The target is a YbjP/YqhG family protein from Mesorhizobium.

Target sequence: MKTLSGPLLALAALLSQPAWAGPAADAVGYFYAEGIGMEADESSRDRFTGPARAYLDASDRAFDEREEICLDFGLAVDGQDFDPTEIASTLELDEAANDGAAIVVARFTNFGQPREIEWTLVEENGAWKVADIANEAAGWRVSQFVCE

Starting nanobody (numbered sequentially, not by an antibody scheme): QVQLQESGGGLVQAGGSLRLSCAASGGSIKTMPMAWFRQAPGKAREFAAGINWDGDYTDYEDSVKGRFTISRDNAKNTMYLQMNSLKPEDTAVYYCAAERRMFGWRNFAEKYFHYWGKGTQVTVSS

Folding the sequences together gives this model.
């Protein structure tokens, strides 16, 4: 029995997946499936790094300390409501990864409206983490948000 | 931070009514979607009724539609559940819950709720 190698071998098996879907795309796909609506939840915080994590941490402090709302919409869906069945059936993830950094573009419809969300990820300690999120058509990017 | 306290539970005859209250302290609920969940003996906790932060959207589990009415009074920092035409099947511990985000989610899944009360027992006798 090789208890110390089992979890690491499971991680290595994930690395053998086709580059088409990619591990960065898998990290983004979470927020359109099991993790839908959970970007700001504390259980998801370890999935974020850099400016996205800094903003989410600041948003928590603003609410906890001052009752101020910084983030008032869902980042993954660019909205305050969503149809998870429609999103799951229309989702396309397009990954471009190089040297521990990745851009993933999520395309889907929500209530019949097309959406395109750009996710920026970096690999840290064997895990892909979200560093930034943007909807260029709507004119926003999390790394440019201010929450004090 | 926000603490939630339920009240208004108790024993009632089938066909009767109860009004549950969920009073909040330590912070305002005016920006929070809120919900009532219930847990019958030996069963998983399940959604009963939900309400958006300003009251413009409500949703109900099918078994309580037309009998239960969720409401809120943000000036009193309180949410309510009016329960009419009670049945023995409504016997459960009722929990109030609040979400810390100001989202208009039509999805009142348990995983979105950050703050929880300790629950109040409702017992409906036949």
């Amino acid at each position: 029995m090789k208890t110390l190698s089992g979890p690491l071998l499971a991680l290595a098996a994930l690395l053998s997946q086709p580059a088409w879907a990619g591990p960065a795309a898998d990290a983004v796909g979470y927020f359109y499936a099991e993790g839908i609506g959970m970007e700001a939840d504390e259980s998801s915080r370890d999935r974020f790094t850099g400016p996205a994590r800094a903003y989410l941490d600041a948003s928590d402090r603003a609410f906890d300390e001052r009752e101020e709302i910084c983030l008032d919409f869902g980042l993954a869906v660019d909205g305050q409501d969503f149809d998870p069945t429609e999103i799951a059936s229309t989702l396309e993830l397009d990954e471009a990864a190089n040297d521990g950094a990745a851009i993933v573009v999520a395309r889907f419809t929500n209530f019949g409206q097309p959406r395109e969300i750009e996710w920026t990820l970096v690999e840290e300690n064997g895990a892909w983490k979200v560093a930034d999120i943007a909807n260029e058509a709507a004119g926003w990017r999390v790394s440019q948000f201010v929450c004090e | 931070q926000v603490q939630l306290q339920e009240s208004g539970g108790g024993l009632v005859q089938a066909g009767g009514s109860l009004r549950l209250s969920c009073a909040a302290s330590g912070g305002s609920i005016k920006t929070m979607p809120m919900a009532w969940f219930r847990q019958a003996p030996g069963k998983a906790r399940e959604f009963a009724a939900g309400i958006n932060w300003d009251g413009d959207y409500t949703d109900y589990e099918d078994s309580v539609k037309g009998r239960f009415t969720i409401s809120r009074d943000n000036a009193k920092n309180t949410m309510y559940l009016q329960m009419n035409s009670l049945k023995p099947e409504d016997t459960a511990v009722y929990y109030c819950a609040a979400e810390r985000r100001m989202f208009g989610w039509r999805n009142f899944a348990e995983k979105y709720f950050h703050y929880w009360g300790k629950g109040t027992q409702v017992t409906v006798s036949s």

All structures and effects described here come from a structural model and remain unverified predictions.

## Trial 1: positions 27 and 103

G27->L in CDR1 and F103->W in CDR3 are together predicted to be advantageous. Like the glycine, L27 only grazes target E67. W103 keeps the phenylalanine's contacts with target D72, F73 and G74 and also reaches Q80. The larger ring probably covers this loop surface better, although the pairing prevents sole credit. This design becomes the parent.

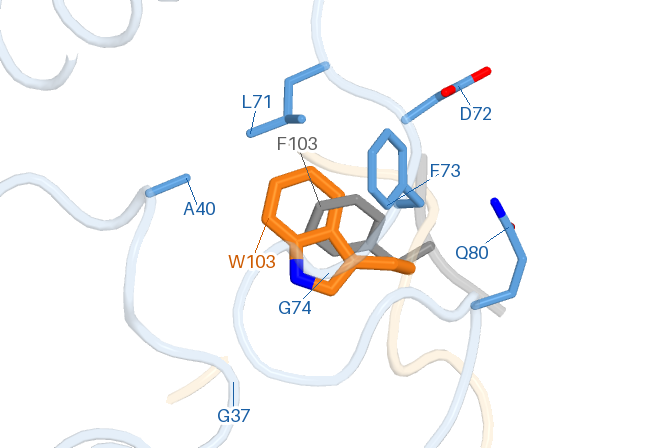
F103->W near target D72, F73, G74 and Q80, with the old side chain gray, the new one orange and target residues blue. In every panel, a dashed line is a polar contact in that particular model; only those that persist from model to model count as bonds in the text.

## Trial 2: positions 27 and 112

With L27->I and Y112->K, the design is much less likely to bind, by the model, and cannot be placed reliably on the target. In the parent, L27 makes little contact, whereas Y112 in CDR3 hydrogen-bonds to the backbone of target I36 and rests against G37 and M38. Replacing that flat ring with a flexible, charged chain is the likelier cause. The parent is kept.

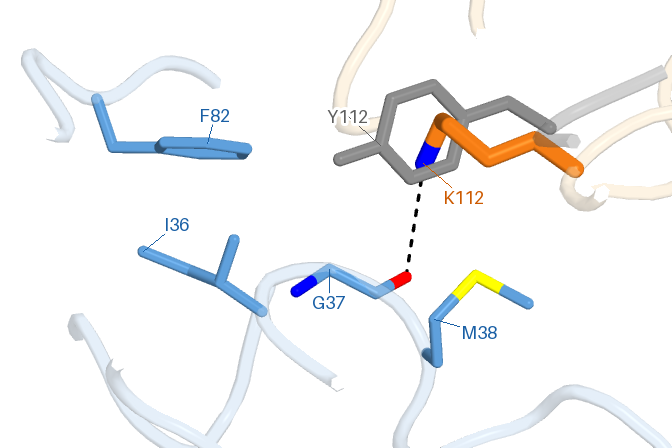
Y112->K beside target I36, G37 and M38.

## Trial 3: positions 107 and 112

The predicted effect of N107->L and Y112->F is strongly negative. N107, in CDR3, hydrogen-bonds to target D81 and the backbone of F82; leucine touches both but bonds to neither. F112, lacking the hydroxyl, loses the bond to target I36. The binder shifts, gaining a salt bridge from K30 to target E67 but losing contacts with target F63, I69 and D72 through M32, T31 and W103. The missing hydrogen bonds may help set its position. Neither substitution is retained.

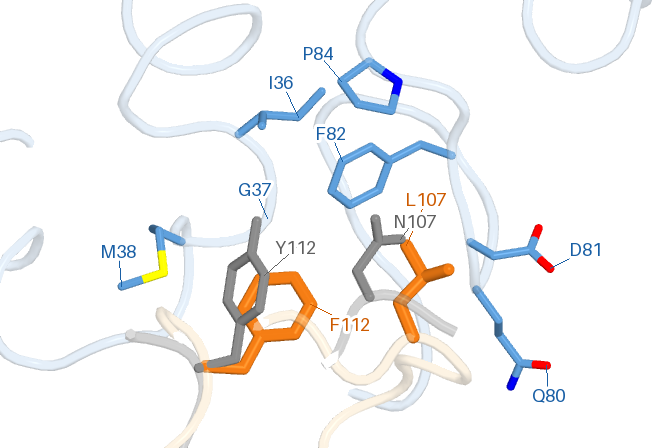
N107->L and Y112->F near target I36, M38, D81 and F82.

## Trial 4: positions 103 and 107

W103->Y with N107->M is predicted to diminish binding. Y103 gives up target D72 and Q80 and forms hydrogen bonds with E39 and A40 instead. M107 touches target F82 without the asparagine's hydrogen bonds, and binder G104 loses its backbone bond to target Q80. The new bonds apparently do not repay the losses along target Q80 to F82, and the parent stands.

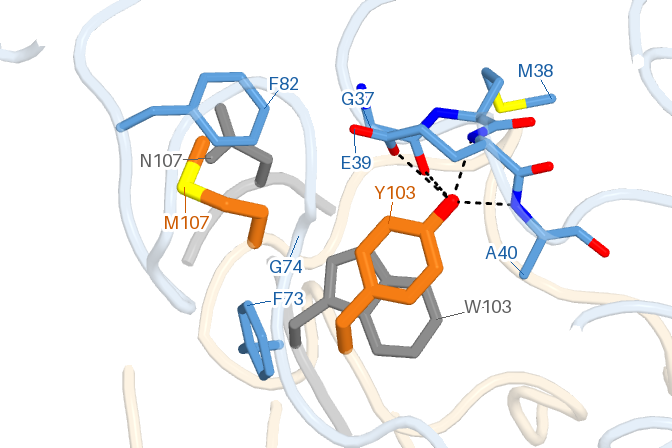
W103->Y and N107->M near target E39, A40, F73 and F82.

## Trial 5: positions 107 and 114

N107->H and H114->N are predicted to boost binding. Histidine, both polar and aromatic, preserves the hydrogen bonds to target D81 and F82 while extending to P84. In CDR3, N114 trades a glancing contact with target E42 for a hydrogen bond to D41. Binder R100 also gains a bond to the backbone of target D60. Either substitution could be responsible, and both pass into the new parent.

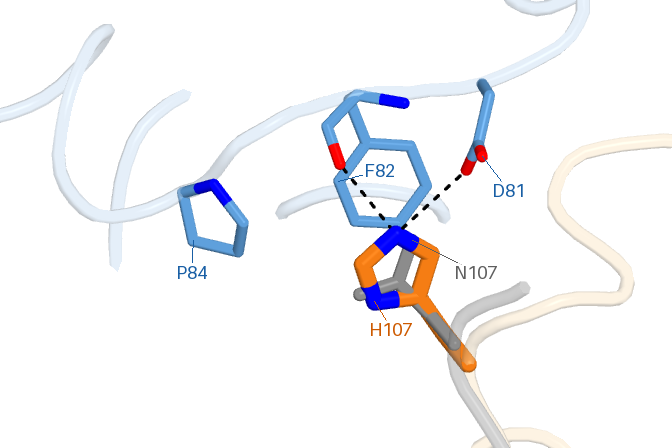
N107->H beside target D81, F82 and P84.

## Trial 6: positions 100 and 112

R100->D and Y112->F are predicted to be severely damaging, leaving no dependable binding arrangement. R100, in CDR3, forms salt bridges with target D60 and D64 and lies against F63. Aspartate would bring a negative charge to this acidic helix, while F112 again lacks the hydroxyl for bonding to target I36. Both are discarded.

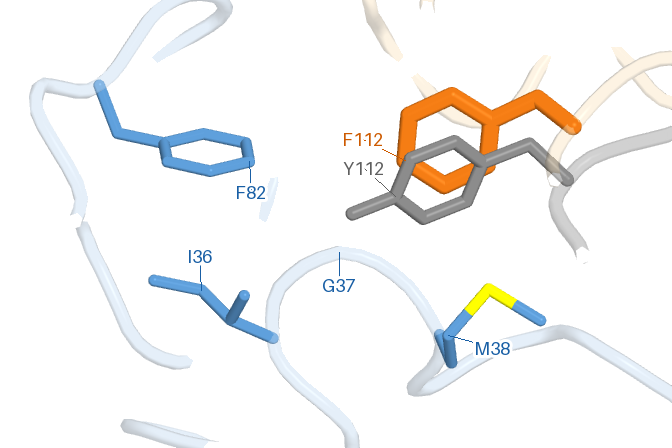
Y112->F beside target I36, G37 and M38.

## Trial 7: positions 100 and 112

The pair R100->K and Y112->L makes binding far less likely, by the model. Lysine keeps both salt bridges, though not the backbone bond to target D60. L112 loses target I36 and M38, touching only G37. Binder R101 leaves the backbone of target G37 for a salt bridge with D60, close to the like-charged R45. Since the charge at 100 survives, suspicion falls mainly on the lost tyrosine. The parent is unchanged.

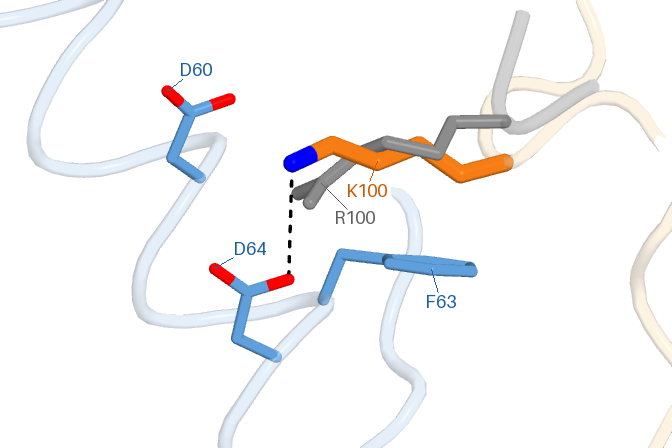
R100->K beside target D60, F63 and D64.

## Trial 8: positions 27 and 31

For L27->Y and T31->I, both in CDR1, the predicted effect is positive. L27 by now lies against target F63 and E67; tyrosine keeps these contacts and adds a hydrogen bond to the F63 backbone. Where T31 only brushes target F63 and I69, I31 settles against both and against E67. Fuller coverage of this partly hydrophobic patch plausibly outweighs the loss of binder R100's backbone bond to target D60. The pair is carried forward.

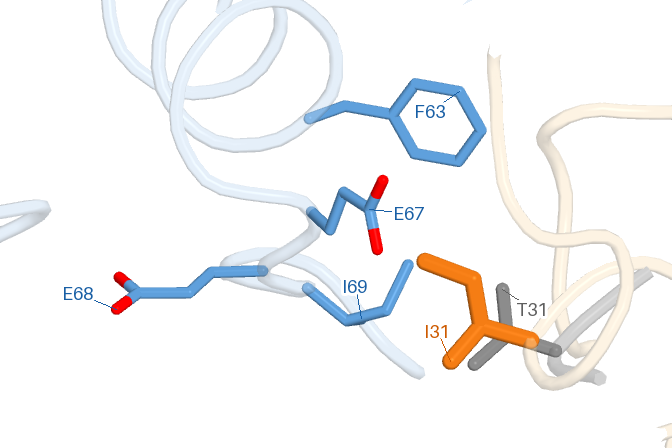
T31->I among target F63, E67 and I69.

## Trial 9: positions 27 and 100

Y27->V and R100->Y are predicted to diminish binding sharply. V27 still touches target F63 but loses the hydrogen bond and the contact with E67. Y100 hydrogen-bonds to target D60 and the A40 backbone, yet cannot form salt bridges, and binder M32 leaves target F63. Neutral hydrogen bonds seem a poor exchange for charge pairing here, though the valine may share the blame. The parent remains.

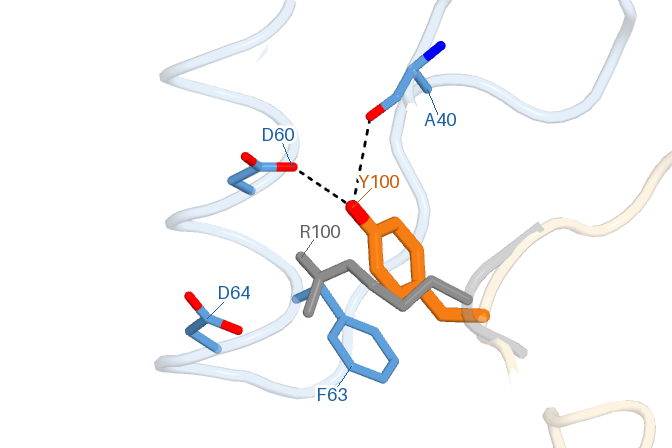
R100->Y near target A40, D60, F63 and D64.

## Trial 10: positions 31 and 103

I31->F with W103->F is less likely to bind, by the model. Despite its size, F31 retains only target I69, losing F63 and E67, which suggests that shape matters more than bulk. F103 touches target L71 but no longer reaches Q80, consistent with trial 1. Neither substitution is adopted.

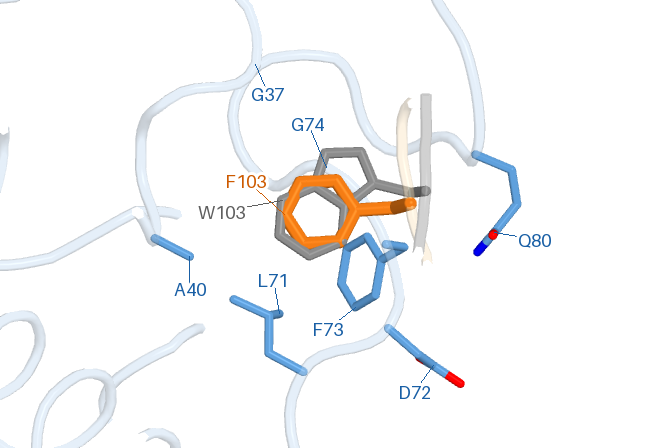
W103->F near target L71, D72, F73, G74 and Q80.

## Trial 11: positions 27 and 114

Y27->T and N114->P have a negative predicted effect. The short threonine loses target F63 and scarcely meets E67. Proline has no side-chain amide to bond with target D41 and makes no lasting contact. Binder R100 regains its backbone bond to target D60, apparently too little compensation, so the parent is retained.

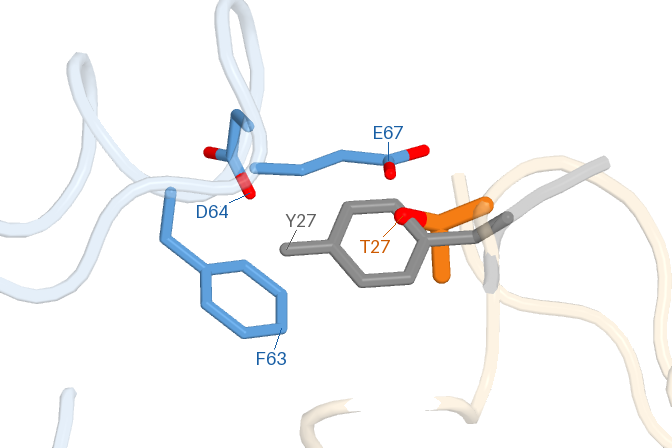
Y27->T near target F63, D64 and E67.

## Trial 12: positions 32 and 115

M32->V in CDR1 and Y115->R in CDR3 are predicted to be highly damaging. V32 still contacts target F63, and position 115 merely swaps slight contacts with target F63 and D64 for one with E42. The clearer losses are indirect: binder Y27 and N114 lose their hydrogen bonds to target F63 and D41. One or both replaced residues may support their neighbours. The parent stays.

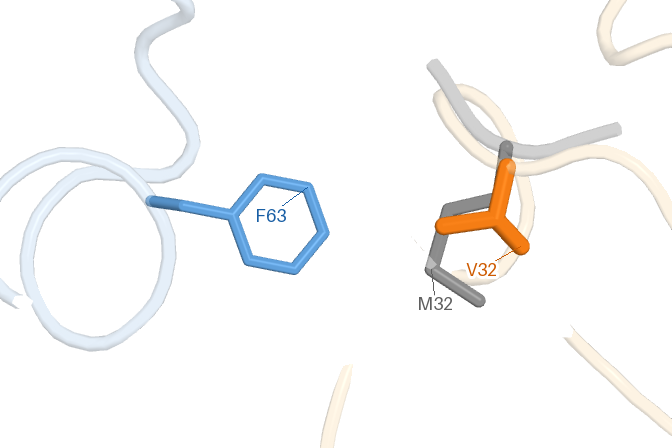
M32->V beside target F63.

## Trial 13: positions 105 and 115

With W105->H and Y115->L, both in CDR3, predicted binding falls steeply. In the parent, W105 only skims target Q80; histidine lightly touches G37, Q80 and F82. L115 loses the tyrosine's marginal contacts. These small differences do not explain the result, and both substitutions are dropped.

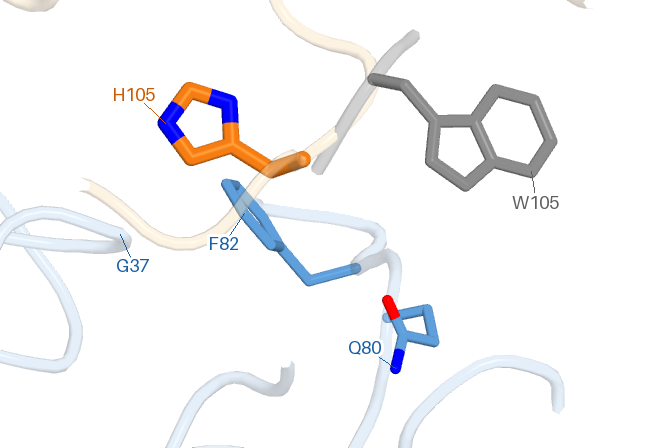
W105->H near target G37, Q80 and F82.

## Trial 14: positions 106 and 112

R106->W and Y112->I leave the design much less likely to bind, by the model, which finds no convincing placement. Tryptophan cannot reproduce the salt bridge from R106, in CDR3, to target D81. Isoleucine offers neither the ring nor the hydroxyl that Y112 presents to target I36, G37 and M38. Either loss could suffice, and the parent is kept.

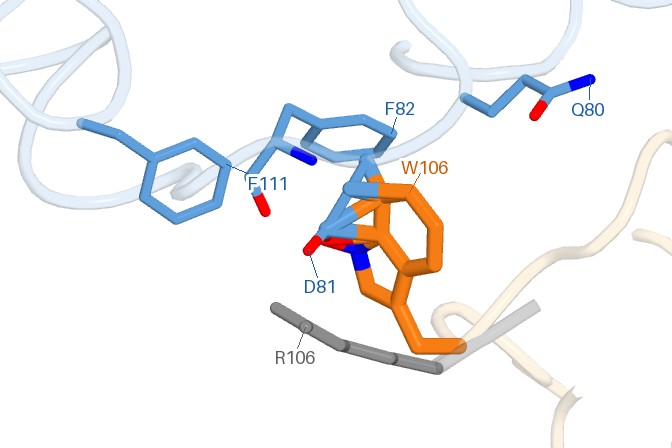
R106->W near target Q80, D81 and F82.

## Trial 15: positions 31 and 115

The predicted effect of I31->G and Y115->F is strongly negative. Glycine, with no side chain, abandons target F63, E67 and I69. F115 makes firmer contact with target F63 than the tyrosine does, so the vacated hydrophobic patch is the more visible explanation. Neither substitution is carried forward.

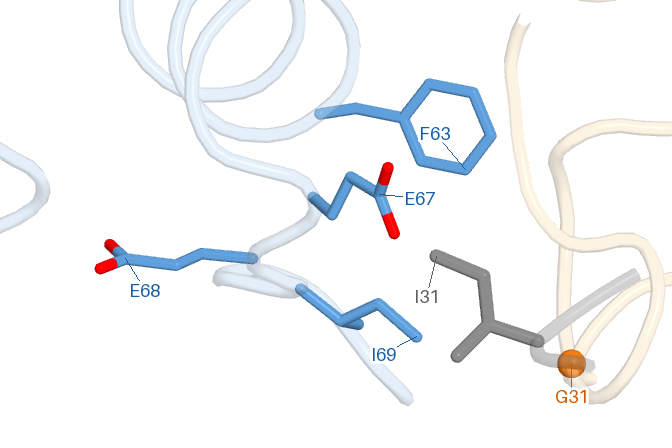
I31->G near target F63, E67 and I69.

## Trial 16: positions 112 and 115

Y112->W and Y115->W are predicted to diminish binding greatly. W112 keeps the hydrogen bond to target I36 and the contact with M38, losing G37 but gaining F82. W115 rests against target F63. The contacts offer no clear explanation, though the larger rings may strain the loop. The parent stands.

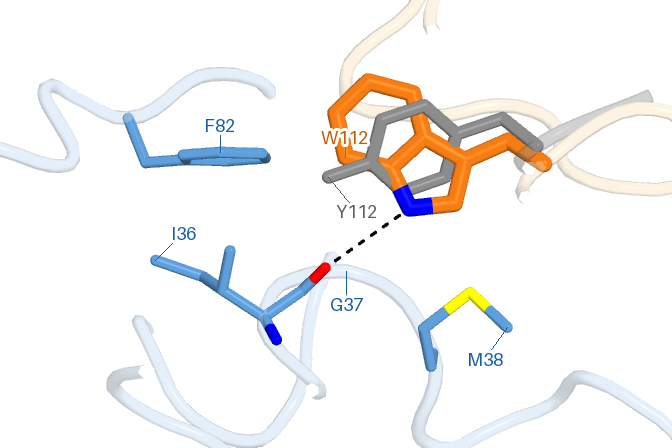
Y112->W near target I36, G37, M38 and F82.

## Trial 17: positions 101 and 111

R101->K and K111->R, both in CDR3, are predicted to be damaging. K101 exchanges a hydrogen bond to the backbone of target G37 for contact with A40 and a salt bridge to D60. R111 still touches target M38 but loses the bond to the E34 backbone, and binder H107 leaves target P84. With both charges conserved, side-chain geometry probably accounts for the difference. The parent is unchanged.

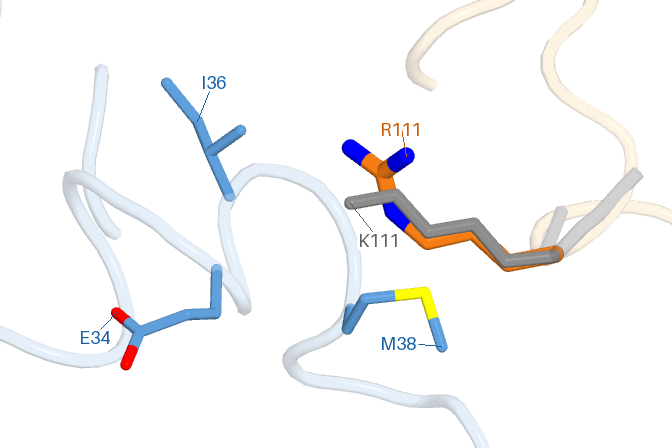
K111->R near target E34, I36 and M38.

## Trial 18: positions 102 and 104

M102->F and G104->H, both in CDR3, are predicted to diminish binding. F102 keeps target I69 and adds D72. H104 bonds to the backbone of target G37 and touches F82, but forfeits the glycine's backbone-to-backbone bond with Q80. Binder R101 moves from target G37 to A40, near the like-charged R45. The added bulk probably displaces the loop, and neither substitution is kept.

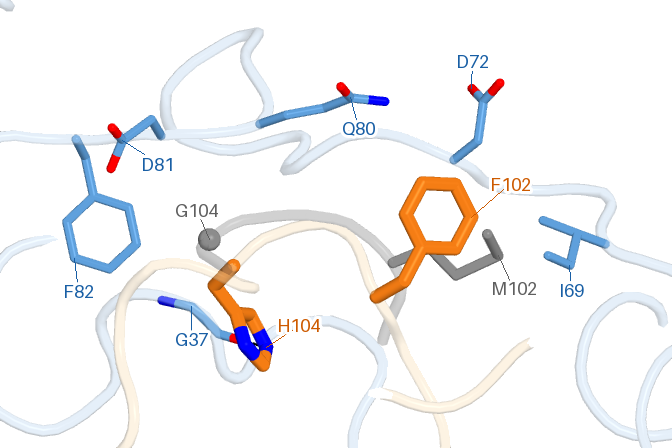
M102->F and G104->H near target G37, I69, D72, Q80 and F82.

## The resulting design

The best design is that of trial 8, carrying G27->Y, T31->I, F103->W, N107->H and H114->N. The model places it confidently and predicts it to be far more likely to bind than the starting nanobody.

Final sequence: QVQLQESGGGLVQAGGSLRLSCAASGYSIKIMPMAWFRQAPGKAREFAAGINWDGDYTDYEDSVKGRFTISRDNAKNTMYLQMNSLKPEDTAVYYCAAERRMWGWRHFAEKYFNYWGKGTQVTVSS

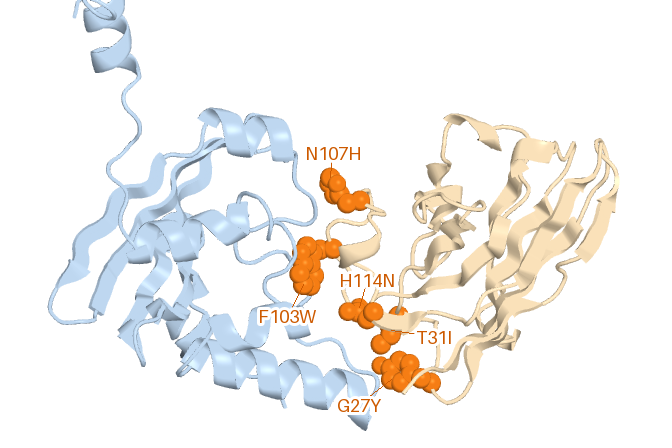
The whole final complex, with the target pale blue, the binder pale orange and side chains that differ from the start as orange spheres.

## What the target wants

Because substitutions come in pairs, preferences at single positions are inferences. Against target F63, E67 and I69, the predictions favor a hydrogen-bonding aromatic at binder position 27 and a branched hydrophobic residue at 31, alongside M32 and M102. Opposite the target's acidic D60, D64 and D81, they favor arginine at 100 and 106.

Along the target's loops, they favor tryptophan at 103 for its reach, glycine at 104 for close backbone pairing, and a polar residue at 107, best of all histidine among those tried. Binder R101, K111 and Y112 bond to the target backbone from E34 to G37, and N114 bonds to target D41.

The predictions argue against removing the charges at 100 and 106, shrinking 27 or 31, and trading the hydrogen bonds at 107 for purely hydrophobic contact. Every design that replaces Y112 or Y115 is predicted to bind far less well, although Y115 scarcely meets the target. Even substitutions that conserve charge or aromaticity call for caution at these closely fitted loops.